Mutating a nanobody against a DUF2505 protein

The target, a DUF2505 domain-containing protein from Myxococcota: MLEFTLRHTIDCNPARFWELFLDADWTQALFDDGLNFRCEVGPVEEVAGGVRRREMRVVPKVDLPGPVAKLFGDKLGYTERARLDTAKEVWSYELTLNMLADKIRLGGEMTLEPRGDERVTRVSKMWVEAKIFGIGGLVEKAAEKNMRDGWDKSAVWMNRWLAEHPAS

The starting binder, a nanobody: QVQLVETGGGLVQPGGSLRLSCTASGFTLSSYGTTWYRQAPGKQRELVAVIYLLTGEINYTDSVRGRFTISRDNTKNMVYLQMNSLKPEDTAVYYCNVRNSDSWGQGTQVTVSS

Structure prediction before any mutation:
Amino acid sequence: MLEFTLRHTIDCNPARFWELFLDADWTQALFDDGLNFRCEVGPVEEVAGGVRRREMRVVPKVDLPGPVAKLFGDKLGYTERARLDTAKEVWSYELTLNMLADKIRLGGEMTLEPRGDERVTRVSKMWVEAKIFGIGGLVEKAAEKNMRDGWDKSAVWMNRWLAEHPAS
Amino acid sequence: QVQLVETGGGLVQPGGSLRLSCTASGFTLSSYGTTWYRQAPGKQRELVAVIYLLTGEINYTDSVRGRFTISRDNTKNMVYLQMNSLKPEDTAVYYCNVRNSDSWGQGTQVTVSS
Repeated sequence: MLEFTLRHTIDCNPARFWELFLDADWTQALFDDGLNFRCEVGPVEEVAGGVRRREMRVVPKVDLPGPVAKLFGDKLGYTERARLDTAKEVWSYELTLNMLADKIRLGGEMTLEPRGDERVTRVSKMWVEAKIFGIGGLVEKAAEKNMRDGWDKSAVWMNRWLAEHPAS
Repeated sequence: QVQLVETGGGLVQPGGSLRLSCTASGFTLSSYGTTWYRQAPGKQRELVAVIYLLTGEINYTDSVRGRFTISRDNTKNMVYLQMNSLKPEDTAVYYCNVRNSDSWGQGTQVTVSS
């Protein structure tokens, strides 16, 4: 299992971040324009115990080394199942791949640390486990690289969007 | 940096009341989950009352429920803790903070004694 943490500065306060992050149209724009992924963003649903949940289906653009690319071909996709604990302000998720789901598990959790008046540090703790004979470690490293690339691009897009849409 | 100043502490007799104030500088309190904590001598800091950011729901630790009230005045950028029916075991330094901040103010001392 490979675990890693990403930290990004996002140019909004926590209330603004959660408002945008839970908005389906904003999330769609992030994936369409920021990541260039195809996706279907499901609704955010309130469930008992102060929890909100969301599902998404995603067809990502990935950069995979040759042996890993041969496992997936050109049709890699995933379903993201996510939950927000509203009391703890913790977003947690797991990605279910459309193939090899019994051998590859990945997910994470995200929190916000305040940084002054109009900024947060988005803290993203992630994990990937690939139980594939011979190349499991290579698969895990490829997943890490693609997850880092996606989260990095999301931070760039989010900050550009925020600069173009200042809070009134 | 998140910066918070607590005021309103003092010496009070059992059964008395105090109102604590939390003033924020450099940020808007209503954009954060806000919590009052307390720390008695020789004890760990404990949660007293919270306003959750995402729901606006208010919660209290059991020992103060029904006696303490957290509230917020967004026009003054302040959070309050109204403490009624004070007991000697409420004696502590009281702090306010926002969710996931590691920056603490000096706090305000509350002493409940005859």

The site combines a helical patch of the target (P14, A15, W18, L22) next to N13, a strand-and-loop region around L84 to V90 with R52 nearby, and the stretch from T111 to D117. Both chains are numbered sequentially, without an antibody numbering scheme. All structures and binding effects here are computational predictions, not measurements. Each design is compared with the working design, the best so far, which is initially the starting binder.

The first design makes T28Y in CDR1, where threonine hydrogen-bonds through its backbone to target D117. When T28Y is introduced, predicted binding declines. The variant cannot be placed reliably on the target, so the cause is unclear, and the mutation is set aside.

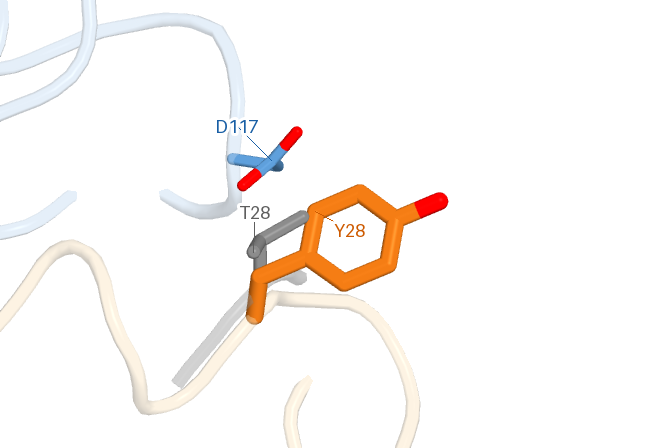
T28Y beside target D117, with the old side chain in gray, the new one in orange and the target in blue. These views use one predicted model apiece and draw its polar contacts as dashes; some don't hold up in repeat predictions, and the text doesn't count them.

The next design combines G26Y and G33R in CDR1 with T55H in CDR2. G26 grazes target G116 and D117, G33 grazes target E89, and T55 rests on target T86. Predicted affinity goes down sharply, and the binding geometry becomes uncertain. Large side chains replacing two glycines may crowd the loop, but no single mutation can be blamed.

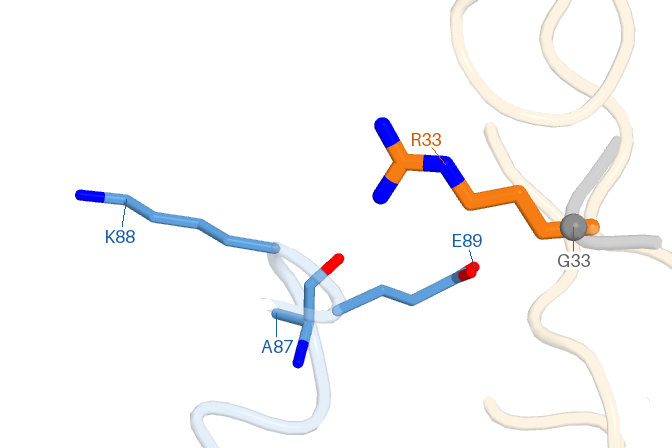
G33R, laid onto the earlier design's pose, with target A87, K88 and E89.

L53H changes a CDR2 leucine that lies against target P14, A15 and E89. The predicted effect on binding is strongly detrimental, with no dependable pose. Proline and alanine offer a nonpolar surface, which probably suits leucine better than a polar ring.

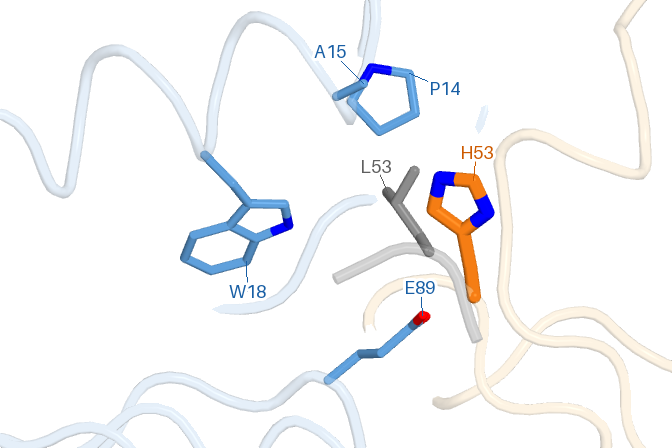
L53H with target P14, A15, W18 and E89.

Another design joins L53R to Y32V in CDR1 and N100T in CDR3. Besides the leucine's contacts, this affects Y32, which touches target P14 and P114 and hydrogen-bonds to the G116 backbone, and N100, which bonds to the target's L112 backbone. The variant is predicted to be a much weaker binder than the working design. Its placement is unreliable, and the three effects cannot be separated.

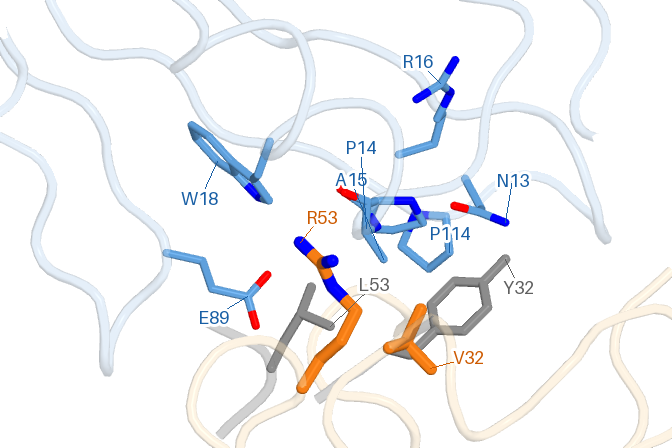
L53R and Y32V, laid onto the earlier design's pose, with target residues including P14, A15, E89 and P114.

Y32V is then tried alone, replacing the ring that spans the two target prolines. Here the mutation lowers predicted binding, and no convincing pose emerges. Aromatic rings stack well against proline, whereas valine is probably too short to bridge both and has no hydroxyl to offer the target backbone.

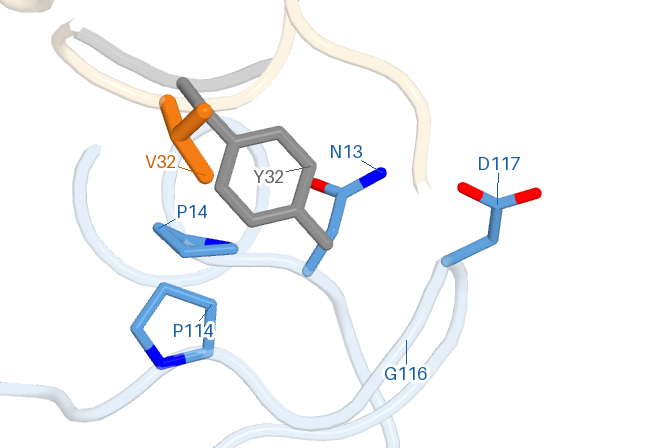
Y32V with target N13, P14, P114, G116 and D117.

L53V shortens the leucine against target P14, A15 and E89. When it is introduced, modelled binding declines steeply and the pose is again uncertain. Since valine is also nonpolar, the position seems to need leucine's reach and shape as well as its hydrophobicity.

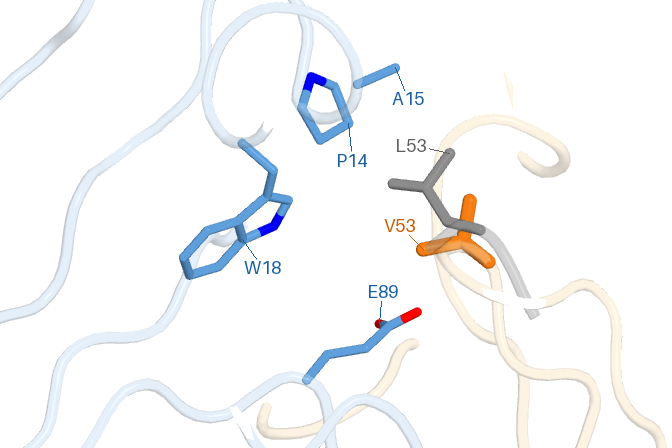
L53V with target P14, A15, W18 and E89.

L54F alters the neighboring leucine, which contacts target W18, L84, T86 and E89 and makes a backbone hydrogen bond to target R52. Predicted affinity stays about the same. Phenylalanine keeps W18, L84 and T86 but loses the other two. Elsewhere, binder G26 and S101 gain contacts while L53 and N100 each lose one. The patch apparently accepts a larger hydrophobic group without rewarding it, and leucine stays.

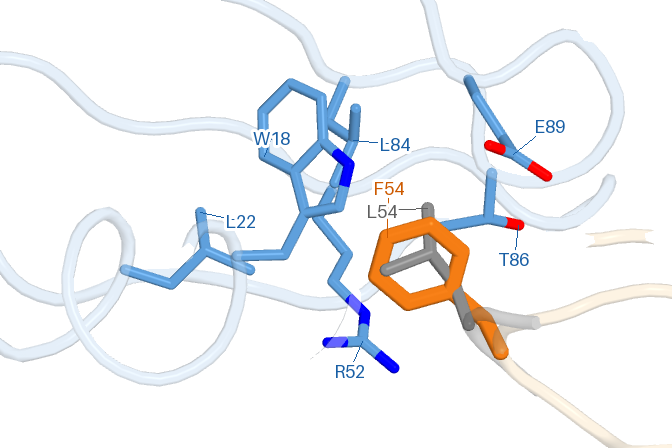
L54F with target W18, L22, R52, L84, T86 and E89.

The next design combines Y52R in CDR2 with N100Y and S101T in CDR3. Y52 leans on target A87, N100 bonds to the target's L112 backbone, and S101 only brushes target P114. The computed effect is strongly detrimental. With three mutations and no trustworthy pose, the cause remains open.

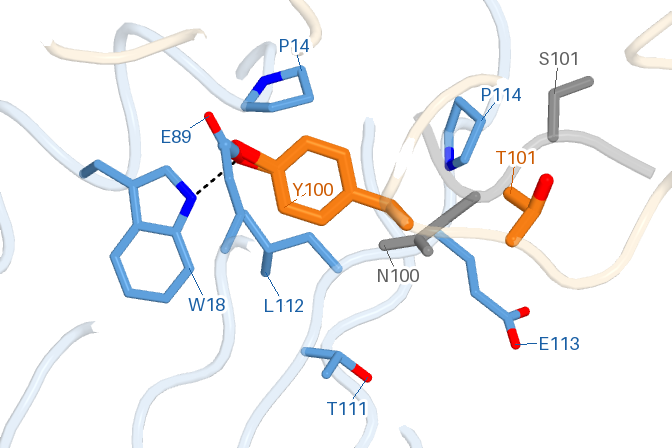
N100Y and S101T with target residues including E89, T111, L112, E113 and P114.

S101L by itself enlarges the serine at the edge of target P114. This variant is expected to be a much weaker binder than the working design, and it cannot be positioned with confidence. So light a contact hardly explains the drop, though leucine may crowd the site or disturb CDR3.

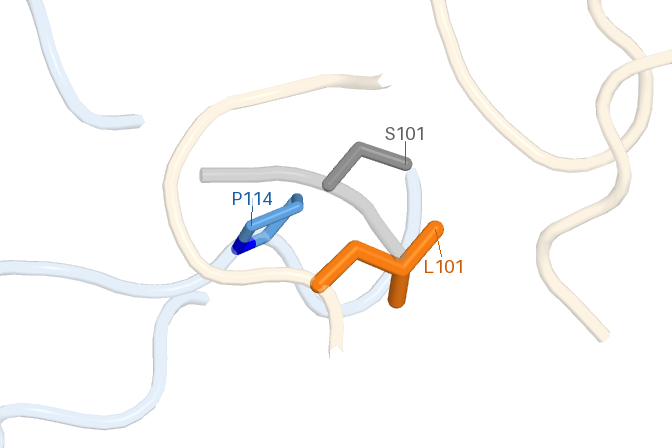
S101L beside target P114.

S31M, Y32H and L53G come together next. Binder S31 touches and hydrogen-bonds to target N13 and shares a backbone bond with A15, while Y32 and L53 both contact target P14. Here the mutations greatly lower predicted binding, leaving the pose unresolved. Weakening both contacts with P14 is a plausible cause, although none of the mutations is isolated.

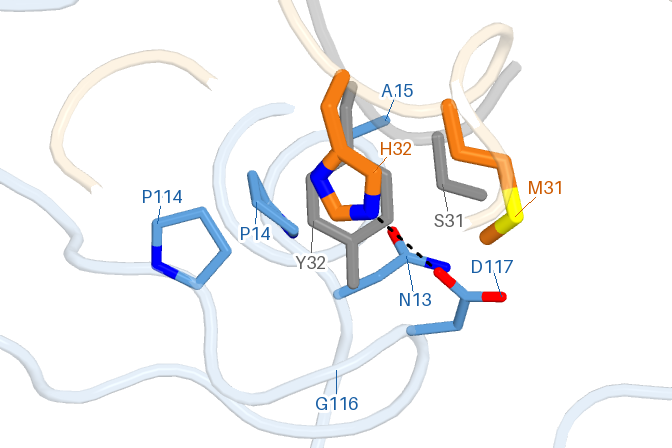
Y32H and S31M with target N13, P14, A15, P114, G116 and D117.

R99P replaces a CDR3 arginine that lies against target E89, forms a salt bridge with it and hydrogen-bonds to the target's A87 backbone. When R99P is introduced, predicted binding improves. Proline keeps the contact with E89 but gives up both polar bonds. Binder V98 and S101 now settle against target P114, and F27 shifts from target D117 to G116. Proline may hold CDR3 in a better-fitting shape, and an exposed salt bridge is often worth little because water competes for both charges. R99P joins the working design.

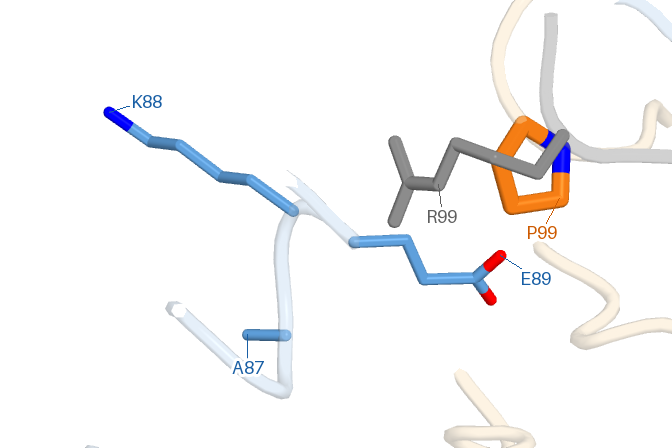
R99P with target A87, K88 and E89.

On this background come F27P in CDR1, L54V and S101P. F27 touches target G116, L54 covers the patch around target W18, and S101 meets target P114. Predicted affinity goes down. P27 contacts P114, V54 keeps W18, L84 and T86 but loses E89 and the bond to target R52, and P101 makes no lasting contact. Binder S31 and G33 gain contacts, but V2 leaves P114 and hydrogen bonds to target N13 and D117 disappear. The losses seem to outweigh the gains, and the combination is dropped.

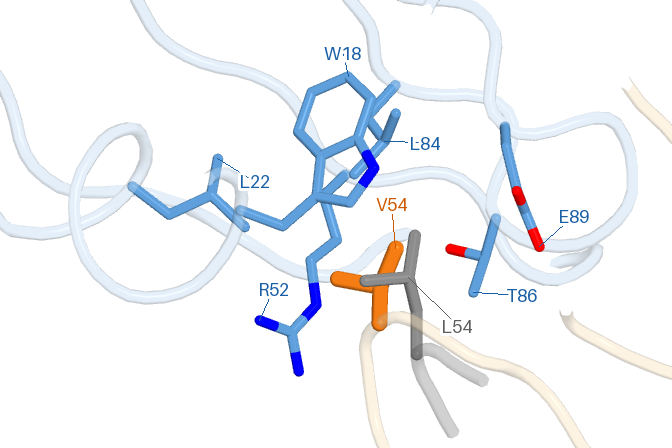
L54V with target W18, L22, R52, L84, T86 and E89.

S101D gives a negative charge to the serine lying against target P114. The predicted effect is detrimental. Aspartate still touches P114, so the contacts do not explain the loss. A charge may be poorly suited to the nonpolar proline ring and the acidic target E113 beside it.

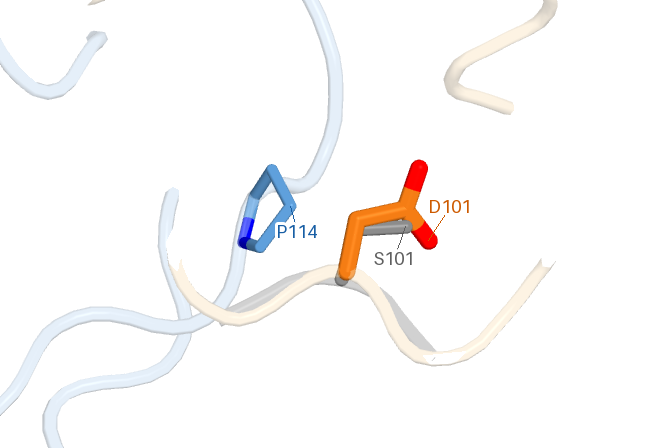
S101D beside target P114.

Another design combines T28Y, S31N and Y52N. In the working design, T28 bonds to target D117 through both backbone and side chain, S31 engages target N13 and A15, and Y52 rests on target A87. The variant is predicted to be a stronger binder, and all three mutations are carried forward. Y28 keeps the backbone bond and lies against D117. N31 still touches N13 but trades its former hydrogen bonds for one to D117, while N52 touches and bonds to target T86. Binder N100 moves from target L112 and E113 to bond with the K88 and E89 backbones, and L54 loses target L84. Asparagine's amide plausibly suits these polar loops, but no one mutation can take the credit. T28Y alone was unfavorable in the starting binder, so it is either helped by its new context or offset by the others.

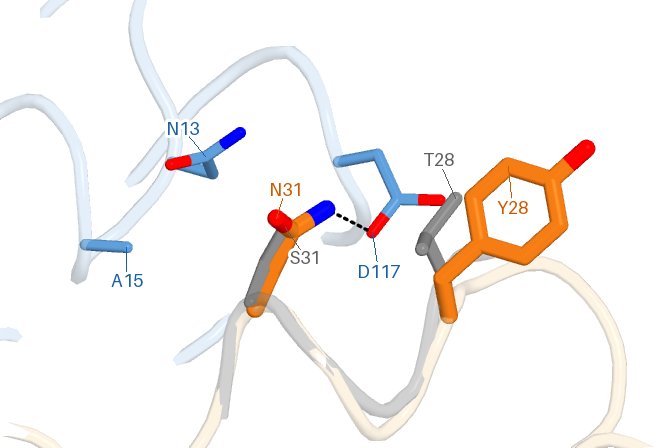
S31N and T28Y with target N13, A15 and D117.

N52R then replaces the binder asparagine that touches and bonds to target T86. Here the mutation sharply lowers predicted binding. Arginine keeps both interactions and adds target A87. Binder L54 regains target L84 but loses E89, and T55 loses T86. The long, charged side chain may unsettle its CDR2 neighbors, although these modest shifts do not fully explain so large a drop. Asparagine stays.

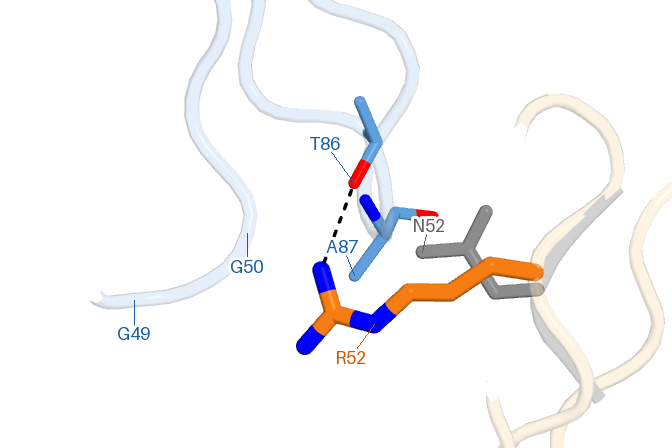
N52R with target G49, G50, T86 and A87.

The best design overall carries T28Y, S31N, Y52N and R99P. It is predicted to bind far better than the starting binder, with a confidently modelled interface.

Its sequence: QVQLVETGGGLVQPGGSLRLSCTASGFYLSNYGTTWYRQAPGKQRELVAVINLLTGEINYTDSVRGRFTISRDNTKNMVYLQMNSLKPEDTAVYYCNVPNSDSWGQGTQVTVSS

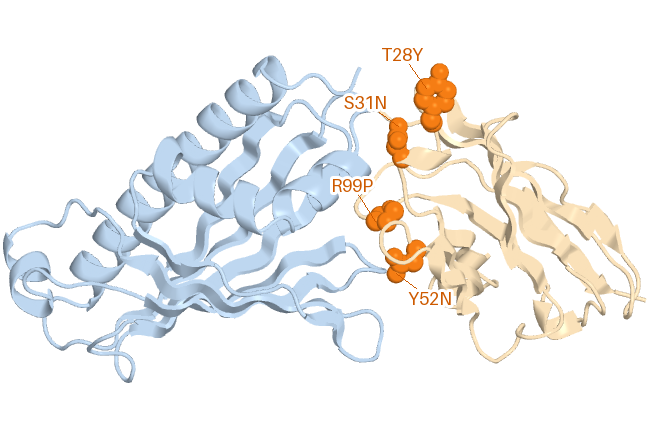
The whole final complex, with the target in pale blue, the binder in pale orange and side chains that differ from the start as orange spheres.

For this target, the predictions favor a nonpolar center, with binder L53 against target P14 and A15, Y32 spanning target P14 and P114, and leucine or phenylalanine at binder position 54 against target W18. In CDR3 they favor proline at 99, even at the cost of a salt bridge, and a small, neutral serine at 101. Around this center they favor uncharged hydrogen-bonding groups: binder Y28 and N31 at target D117, N52 at target T86, and N100 at the target's K88 and E89 backbones, although the first three are supported only as a set. They disfavor histidine or valine at binder position 53, valine at 32, leucine or aspartate at 101, and arginine at 52.